Mutating an antibody Fv against a DUF2087 protein

The target is a DUF2087 domain-containing protein from Oscillospiraceae: MTAPELSAQEKERILRGAVSSLSPLRLKVLPSKTAKKLVVLEAVAELFYPGETYTQAEVNARLEEIYPDPVTLRRDLVDFHFLCRTSDGARYWRPEPMQK

The starting Fv, numbered sequentially along each chain: VH: DVQLQESGPSLVKPSQTLSLTCSVTGDSVADGIYSWIRKFPGNRLEYMGYVDYWGEIYYNPSLKSRISITRDTSKNQYYLDLNSVTTEDTATYYCANDPLGYWGQGTLVTVSA VL: DIVLTQSPATLSVTPGNSVSLSCRASQSIGDSLHWYQQKSHESPRLLIKYASTLESGIPSRFRGRGRGTRFRLSINSVETEDFGMYFCQQSAELPYTFGGGTKLEIK

Co-folded model of the target and the binder:
């Protein structure tokens, strides 16, 4: 069983409550509730391209454009499996979606 | 905010399957990463595995042939099965919400003939 | 697996004094090191995440520092409620691993 899907309408409502802008993406709040946090993190992860790797500084720089605390956001992206990294934190990348 | 509680038998015989349930309140098991950890006599902790919000599973390679983690989102529960137990599997078993900020109370499971 | 070595195994202290606990990783883990307290008959309680970030609700007398392979937890002016076991845990790679613990005890 895969993770249950939120409706597109529900995801949009959560996202609009958390952002000051969608394009460009700007967060006004990082939700503390996990369900809402996952919606926000999914949107933030789209700033990273599959097949590319990034240094920690490059990740932080991209996230700083979105939210004043890029370290918290980066840690959440890793903790909730939206980004992968090497054990020493030298490289970050977006996990590949599972193919059928 | 998130509360977790383990339940299951406190005594299991060698060669049987140890089966535990974690009941989750305050959040949905479908919206997080939920893990099992055990603490052996002598205070050694072992991370056993997780089920994430996509339903993806991780098992510690030390247990991979014996461990199964599943979930039931309609009951807001997730489960541990550990097959072919020995007395060395005697431990306190915890369920937890990653990044391991919320832990259940723990349940002691003794494996004894 | 990444091995975490905690020292000392036991640390005896008079309340009011300050202590420091050590955790060493077998390879660099950046700042992906977390500290837990476990008192008798309780579940582990997260104190410090990512080496130095104090968890909400944890008293400011707790302080973490370190990066790479060497980490320390400091408790400034130990209170009677602080006695118990302390564990470090790494989240740099799976399986996550824990240190063997430091027992903080009175006197």
């Amino acid at each position: 069983m895969t993770a249950p899907e939120l409706s597109a309408q529900e995801k949009e409502r959560i996202l609009r409550g958390a952002v000051s802008s969608l394009s460009p993406l700007r967060l006004k709040v990082l939700p503390s509730k996990t369900a809402k946090k996952l919606v926000v993190l999914e949107a933030v992860a789209e700033l990273f391209y599959p097949g590319e790797t990034y240094t920690q500084a490059e990740v932080n720089a991209r996230l700083e454009e979105i939210y004043p605390d890029p370290v918290t956001l980066r840690r959440d992206l890793v903790d909730f499996h939206f980004l992968c990294r090497t054990s020493d934190g030298a490289r970050y990348w977006r996990p590949e979606p599972m193919q059928k | 905010d998130v509360q977790l509680q383990e339940s299951g038998p406190s005594l299991v015989k060698p060669s049987q399957t140890l089966s535990l349930t974690c009941s989750v309140t305050g959040d949905s098991v479908a919206d997080g990463i939920y893990s099992w950890i055990r603490k052996f006599p002598g205070n050694r902790l072992e991370y056993m595995g997780y089920v994430d919000y996509w339903g993806e599973i991780y098992y510690n390679p030390s247990l991979k042939s014996r461990i199964s983690i599943t979930r039931d989102t309609s009951k807001n529960q997730y489960y541990l099965d550990l097959n072919s137990v020995t007395t060395e599997d005697t431990a306190t078993y915890y369920c937890a919400n990653d990044p391991l900020g919320y832990w259940g109370q723990g349940t002691l499971v003794t494996v004894s003939a | 697996d990444i091995v975490l070595t905690q020292s000392p195994a036991t640390l005896s202290v008079t309340p009011g004094n300050s202590v420091s606990l050590s955790c060493r990783a077998s390879q660099s883990i950046g700042d992906s090191l977390h500290w837990y307290q476990q008192k008798s008959h309780e579940s582990p309680r997260l104190l410090i995440k990512y080496a130095s970030t104090l968890e909400s609700g944890i008293p400011s007398r707790f302080r973490g520092r370190g990066r790479g392979t060497r980490f320390r937890l400091s408790i400034n002016s130990v209170e009677t409620e602080d006695f118990g076991m302390y564990f470090c845990q790494q989240s740099a790679e799976l399986p996550y691993t824990f240190g063997g613990g430091t027992k903080l005890e009175i006197k």

Every structure and binding outcome here is predicted by computer, and none is measured in a laboratory.

Trial 1. Problem: Light-chain Ile29 grazes target Ser87 and Asp88, and light-chain Ala92 rests against that serine. What is your verdict on histidine in place of Ile29 with aspartate in place of Ala92: a help, a hindrance, or neither? Solution: A large predicted hindrance. No reliable bound arrangement emerges, so there are no contacts to show which mutation is responsible. The starting design remains the incumbent, our best so far.

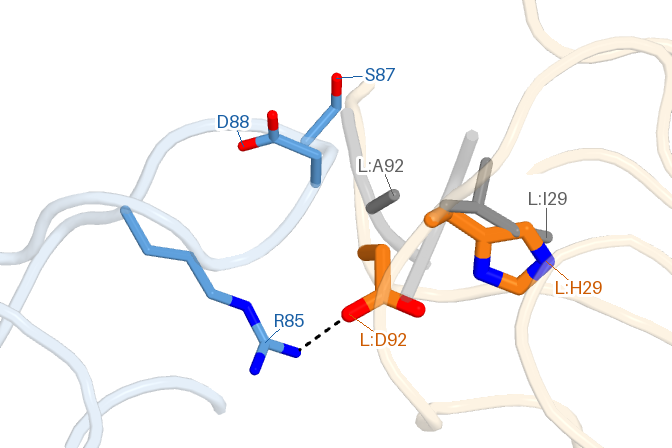
Light-chain Asp92 and His29 near target Arg85, Ser87 and Asp88, with old side chains gray, new ones orange and target residues blue. Throughout, dashed lines are the polar contacts of just the one model drawn; the text counts only contacts that most of the models share.

Trial 2. Problem: Light-chain Gln27 brushes target Ser87, while light-chain Ser32 hydrogen-bonds to target Arg85. With lysine in place of Gln27 and glutamine in place of Ser32, does the variant bind less or more avidly than the incumbent? Solution: Far less avidly, by prediction, and its placement is uncertain. Glutamine may be too long for the site, but the mutations are not tested separately.

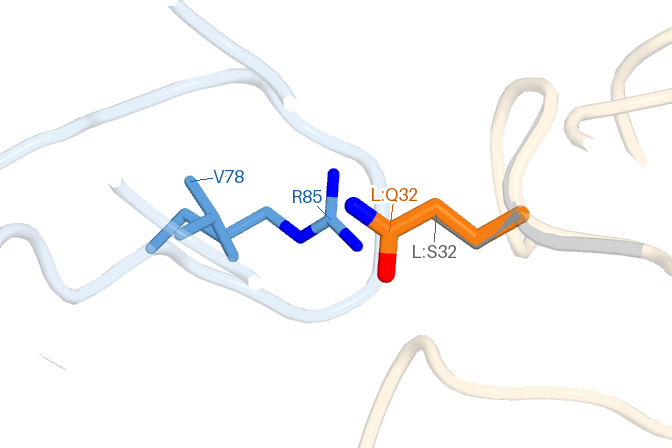
Light-chain Gln32 near target Val78 and Arg85, with the variant laid onto the earlier design's pose.

Trial 3. Problem: Heavy-chain Glu56 only just reaches target Met98. Would arginine in place of Glu56 bind better or worse? Solution: Far better, as computed, and this becomes the incumbent. Arginine lies against Met98, its long side chain plausibly offering the methionine more surface. Heavy-chain Ala30 and Asp31 also gain packing against target Thr2, and Asp31 hydrogen-bonds to the backbone of target Ala3.

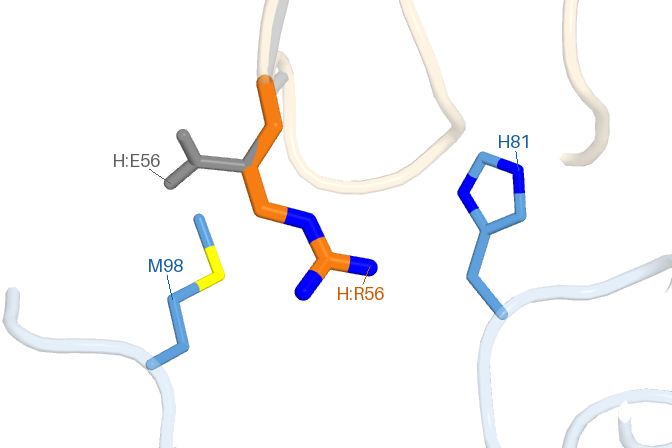
Heavy-chain arginine in place of Glu56, with target His81 and Met98.

Trial 4. Problem: Light-chain Tyr50 lies against target Arg75 and Asp79, hydrogen-bonding to the latter. If built, would a variant with phenylalanine in place of this tyrosine beat the incumbent? Solution: Probably not; it is predicted to fall far short, with no dependable docking. Phenylalanine lacks only the hydroxyl, which suggests that the bond to Asp79 matters greatly.

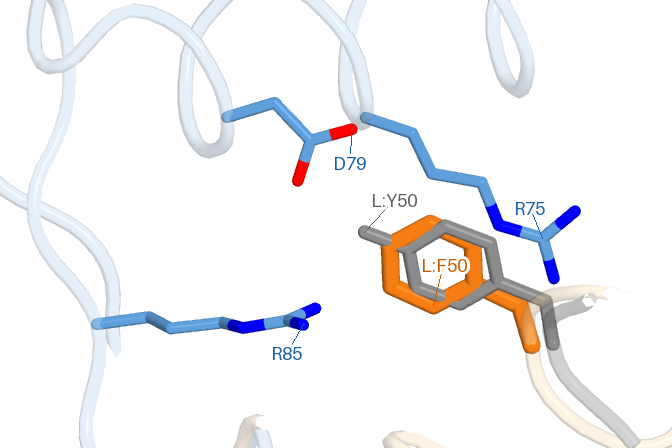
Light-chain phenylalanine in place of Tyr50, with target Arg75, Asp79 and Arg85.

Trial 5. Problem: On the light chain, Tyr50 contacts target Arg75 and Asp79, and Ala92 contacts target Ser87. Good or bad for binding: glutamine in place of Tyr50 with threonine in place of Ala92? Solution: Very bad, in the prediction, and no convincing complex forms. Losing the aromatic ring is a plausible cause, though the branched threonine may contribute.

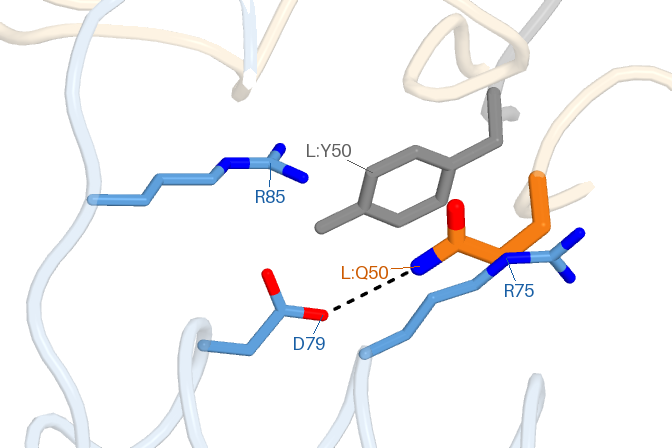
Light-chain glutamine in place of Tyr50, with target Arg75, Asp79 and Arg85.

Trial 6. Problem: Light-chain Ser32 hydrogen-bonds to target Arg85. Is tyrosine in place of Ser32 a help, a hindrance, or neither? Solution: A predicted hindrance. The ring presses against target Val78 and Arg85 without making that bond, and heavy-chain Asp27 loses its hydrogen bond to target Thr34. The added bulk may shift the whole fit.

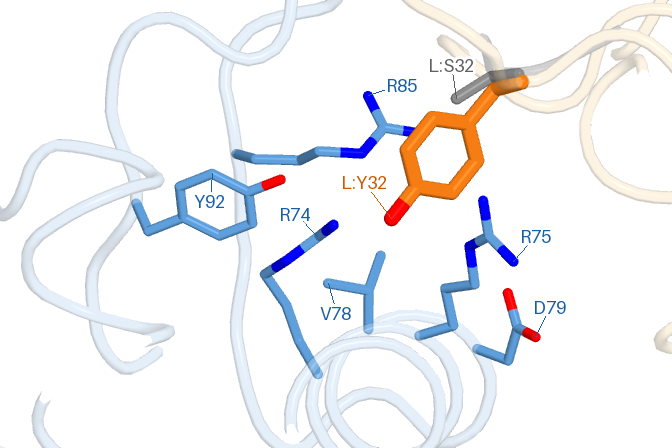
Light-chain tyrosine in place of Ser32, with target residues including Val78 and Arg85.

Trial 7. Problem: In the incumbent, heavy-chain Asp52 makes only faint contact with target His81. Does a variant with lysine in place of Asp52 bind less or more avidly? Solution: Less avidly, as modelled. Lysine packs against and hydrogen-bonds to His81, and contacts appear elsewhere, but those gained with target Thr2 and Ala3 disappear. Reversing the charge may suit this histidine's surroundings poorly.

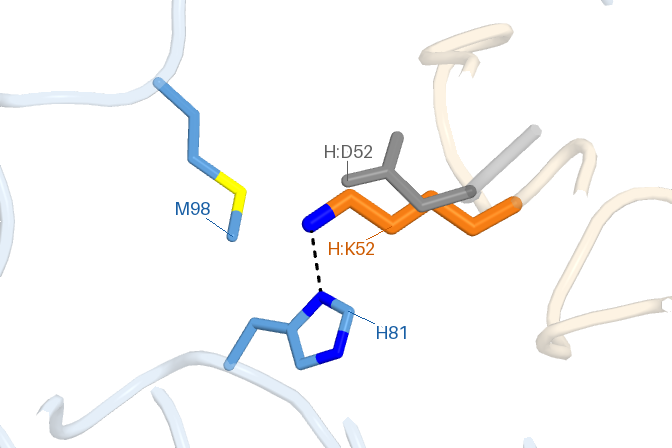
Heavy-chain lysine in place of Asp52, with target His81 and Met98.

Trial 8. Problem: Consider light-chain Tyr50 again, set against target Arg75 and Asp79. Would histidine in place of Tyr50 bind better or worse? Solution: Worse, by prediction. Histidine keeps the Arg75 packing and the Asp79 hydrogen bond but loses the Asp79 packing, while heavy-chain contacts with target Thr2 and Thr34 lapse. Keeping both a ring and the bond may explain why it costs less than phenylalanine.

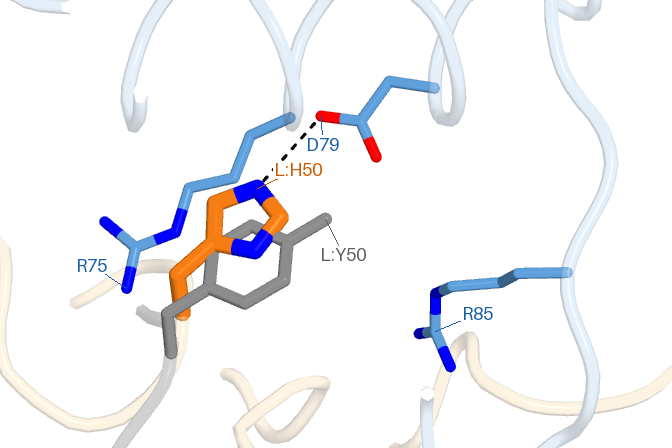
Light-chain histidine in place of Tyr50, with target Arg75, Asp79 and Arg85.

Trial 9. Problem: Heavy-chain Tyr50 leans on target His81. Would glutamine in place of this tyrosine beat the incumbent? Solution: Probably not; its computed binding falls far short, with no trustworthy placement. A flexible amide is presumably a poor substitute for a broad ring against the histidine.

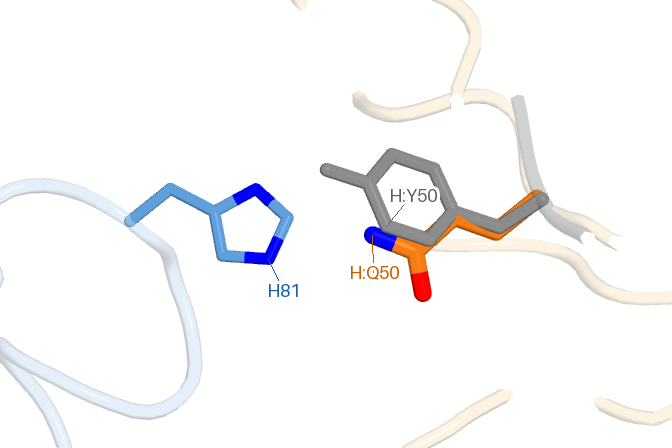
Heavy-chain glutamine in place of Tyr50, with target His81.

Trial 10. Problem: Heavy-chain Asp31 touches target Thr2, Thr34 and Ala35 and hydrogen-bonds to the backbone of target Ala3. Good or bad: tyrosine in place of Asp31? Solution: Good, as predicted, and it joins Arg56 in the incumbent. Tyrosine covers target Thr34, Ala35 and Leu38, a largely nonpolar helical patch that probably suits a ring better than a charge. Light-chain Ala92 also gains a backbone hydrogen bond to target Arg85.

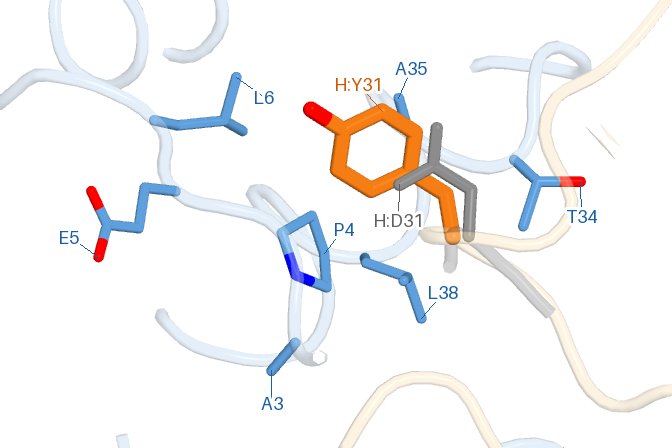
Heavy-chain tyrosine in place of Asp31, with target residues including Thr34, Ala35 and Leu38.

Trial 11. Problem: Heavy-chain Ala30 now has no consistent target contact, and heavy-chain Asp52 skims target His81. Your verdict on aspartate in place of Ala30 with asparagine in place of Asp52: help, hindrance, or neither? Solution: A large computed hindrance. Asp30 meets target Pro4 and Asn52 hydrogen-bonds to His81, while light-chain Ala92 loses its bond to target Arg85. These contacts hardly explain so large a drop, and neither mutation can be singled out.

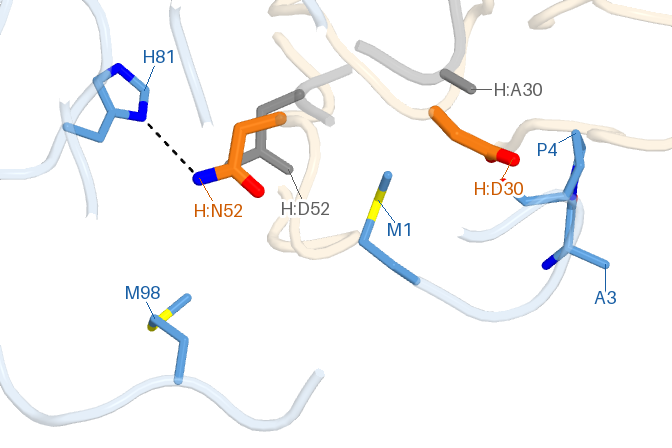
Heavy-chain Asp30 and Asn52, with target residues including Pro4 and His81.

Trial 12. Problem: Heavy-chain Pro99 sits against target Asp79. With glutamine in place of Pro99, does the Fv bind less or more avidly? Solution: About equally avidly, as modelled, so the incumbent stays. Glutamine keeps the contact, suggesting that proline's ring is dispensable. Heavy-chain Asp98 gains packing against target Phe80, while light-chain Ala92 loses its bond to target Arg85.

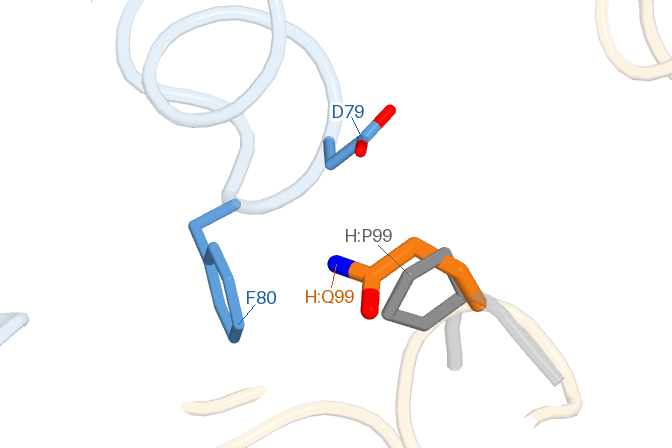
Heavy-chain glutamine in place of Pro99, with target Asp79 and Phe80.

Trial 13. Problem: Light-chain Ser28 lightly touches target Ser87 and Asp88. Would tyrosine in place of Ser28 bind better or worse? Solution: Neither; the prediction is about the same, and the mutation is not kept. Tyrosine rests on Asp88 and heavy-chain Pro99 reaches target Phe80, but covering a charged loop residue probably earns little.

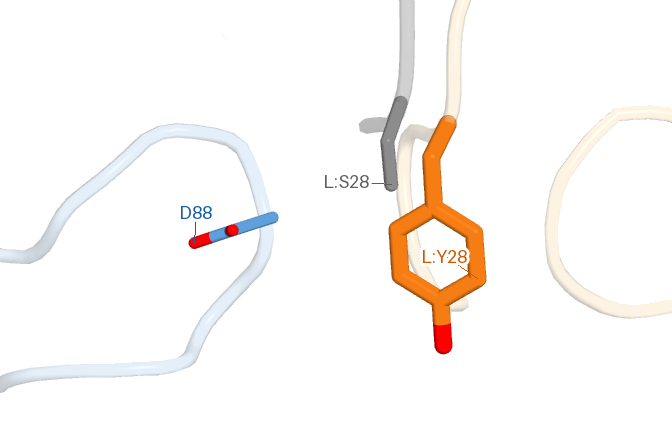
Light-chain tyrosine in place of Ser28, with target Asp88.

Trial 14. Problem: Light-chain Ile29 grazes target Ser87 and Asp88, and light-chain Ser32 hydrogen-bonds to target Arg85. Would methionine in place of Ile29 with alanine in place of Ser32 beat the incumbent? Solution: Most likely, yes; predicted binding improves, and both are carried forward. Ala32 scarcely reaches Arg85, but the Met29 backbone now hydrogen-bonds to it. Light-chain Ala92 loses its own Arg85 bond, and heavy-chain Tyr31 its packing against target Thr34. The light-chain loop may settle more comfortably, though neither mutation can claim sole credit.

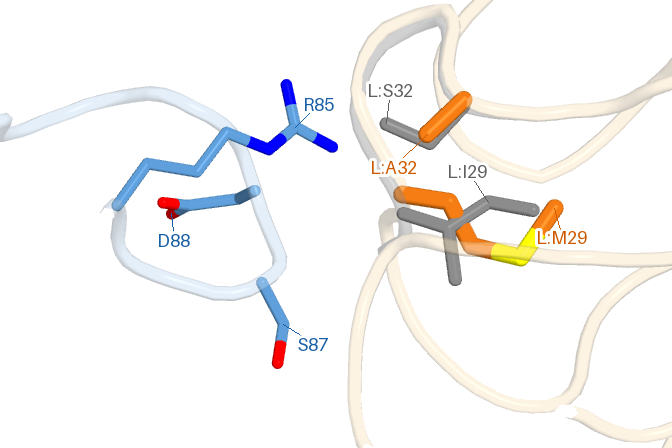
Light-chain Met29 and Ala32, with target Arg85, Ser87 and Asp88.

Trial 15. Problem: Heavy-chain Gly32 has marginal contact with target Thr34. Good or bad: leucine in place of Gly32? Solution: Bad, as computed. Leucine packs against Thr34 and other contacts form, but hydrogen bonds from heavy-chain Asp27 to Thr34 and from light-chain Glu93 to target Ser87 vanish. The loop may need glycine's small size or flexibility.

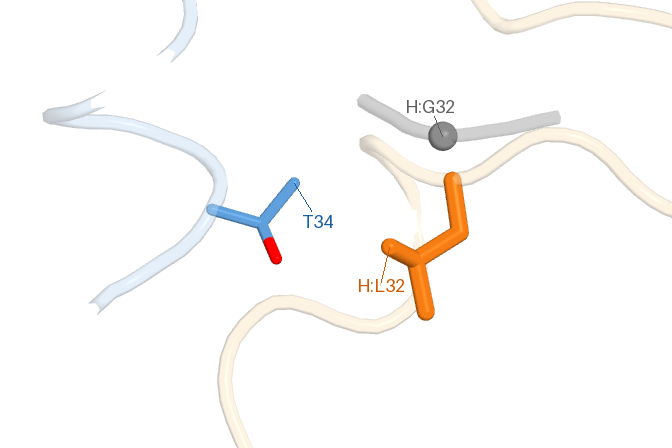
Heavy-chain leucine in place of Gly32, with target Thr34.

Trial 16. Problem: Heavy-chain Asp52 now both packs against and hydrogen-bonds to target His81. Is serine in place of Asp52 a help, a hindrance, or neither? Solution: A modelled hindrance. Serine makes no lasting target contact. Since the lysine and asparagine variants bond to His81 and still lose, aspartate's negative charge may matter as well as its reach.

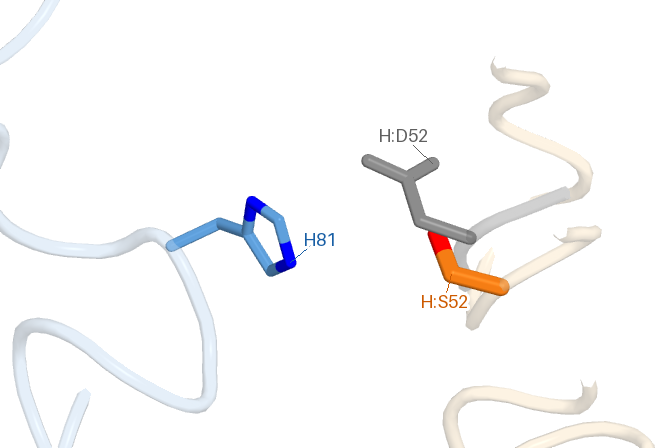
Heavy-chain serine in place of Asp52, with target His81.

Trial 17. Problem: Heavy-chain Tyr53 nestles against target Leu38 and Phe82 and hydrogen-bonds to the backbone of target Phe80, a residue that heavy-chain Asp98 just brushes. With arginine in place of Tyr53 and leucine in place of Asp98, does the Fv bind less or more avidly? Solution: Far less avidly, by prediction. Both positions keep their contacts, yet heavy-chain Asp52 lets go of target His81. Arginine may suit the nonpolar patch poorly, or leucine may disturb its own loop; this trial cannot separate the two.

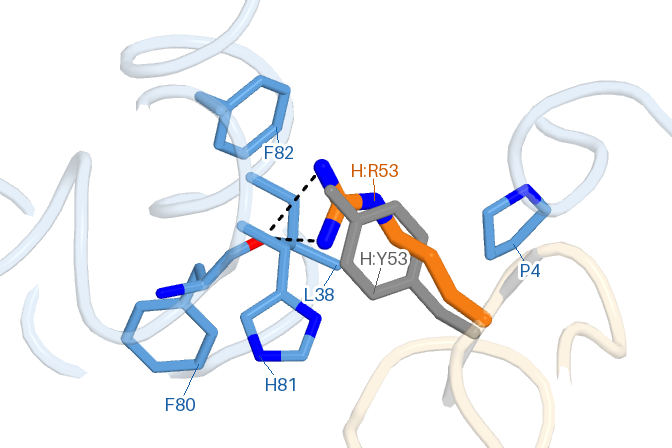
Heavy-chain arginine in place of Tyr53, with target residues including Leu38, Phe80 and Phe82.

The best design comes from trial 14 and carries heavy-chain Tyr31 and Arg56 with light-chain Met29 and Ala32. It is predicted to bind far better than the start, with a confidently modelled interface: VH: DVQLQESGPSLVKPSQTLSLTCSVTGDSVAYGIYSWIRKFPGNRLEYMGYVDYWGRIYYNPSLKSRISITRDTSKNQYYLDLNSVTTEDTATYYCANDPLGYWGQGTLVTVSA VL: DIVLTQSPATLSVTPGNSVSLSCRASQSMGDALHWYQQKSHESPRLLIKYASTLESGIPSRFRGRGRGTRFRLSINSVETEDFGMYFCQQSAELPYTFGGGTKLEIK

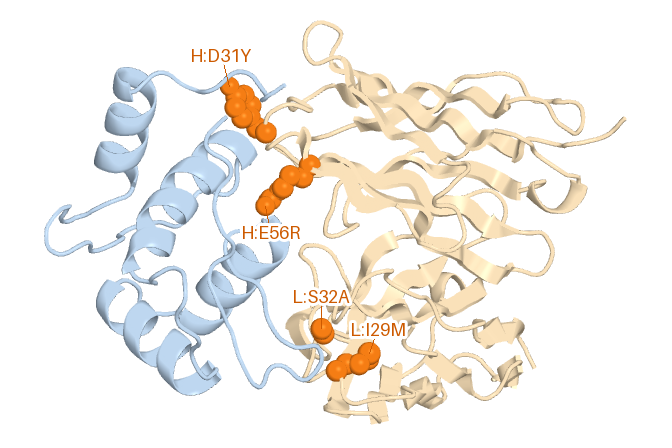
The final complex, with the target pale blue, the binder pale orange and side chains that differ from the start as orange spheres.

What, then, does this target want? On the heavy chain, the predictions favor aromatic rings: Tyr31 against target Ala35 and Leu38, Tyr50 against target His81, and probably Tyr53 against target Leu38 and Phe82. They also favor aspartate at 52 beside His81 and a long arginine at 56 against target Met98.

On the light chain, they favor a ring that can hydrogen-bond at 50, with tyrosine the best tried, facing target Arg75 and Asp79. Light-chain Asp31 and Thr53, never varied, add a salt bridge and a hydrogen bond to that arginine. Near target Arg85, Met29 and the small Ala32 are favored as a pair.

The predictions discourage bulk at position 32 of either chain and replacing either Tyr50 or heavy-chain Asp52. A new contact alone is a poor guide, since several variants gain one and still fall behind.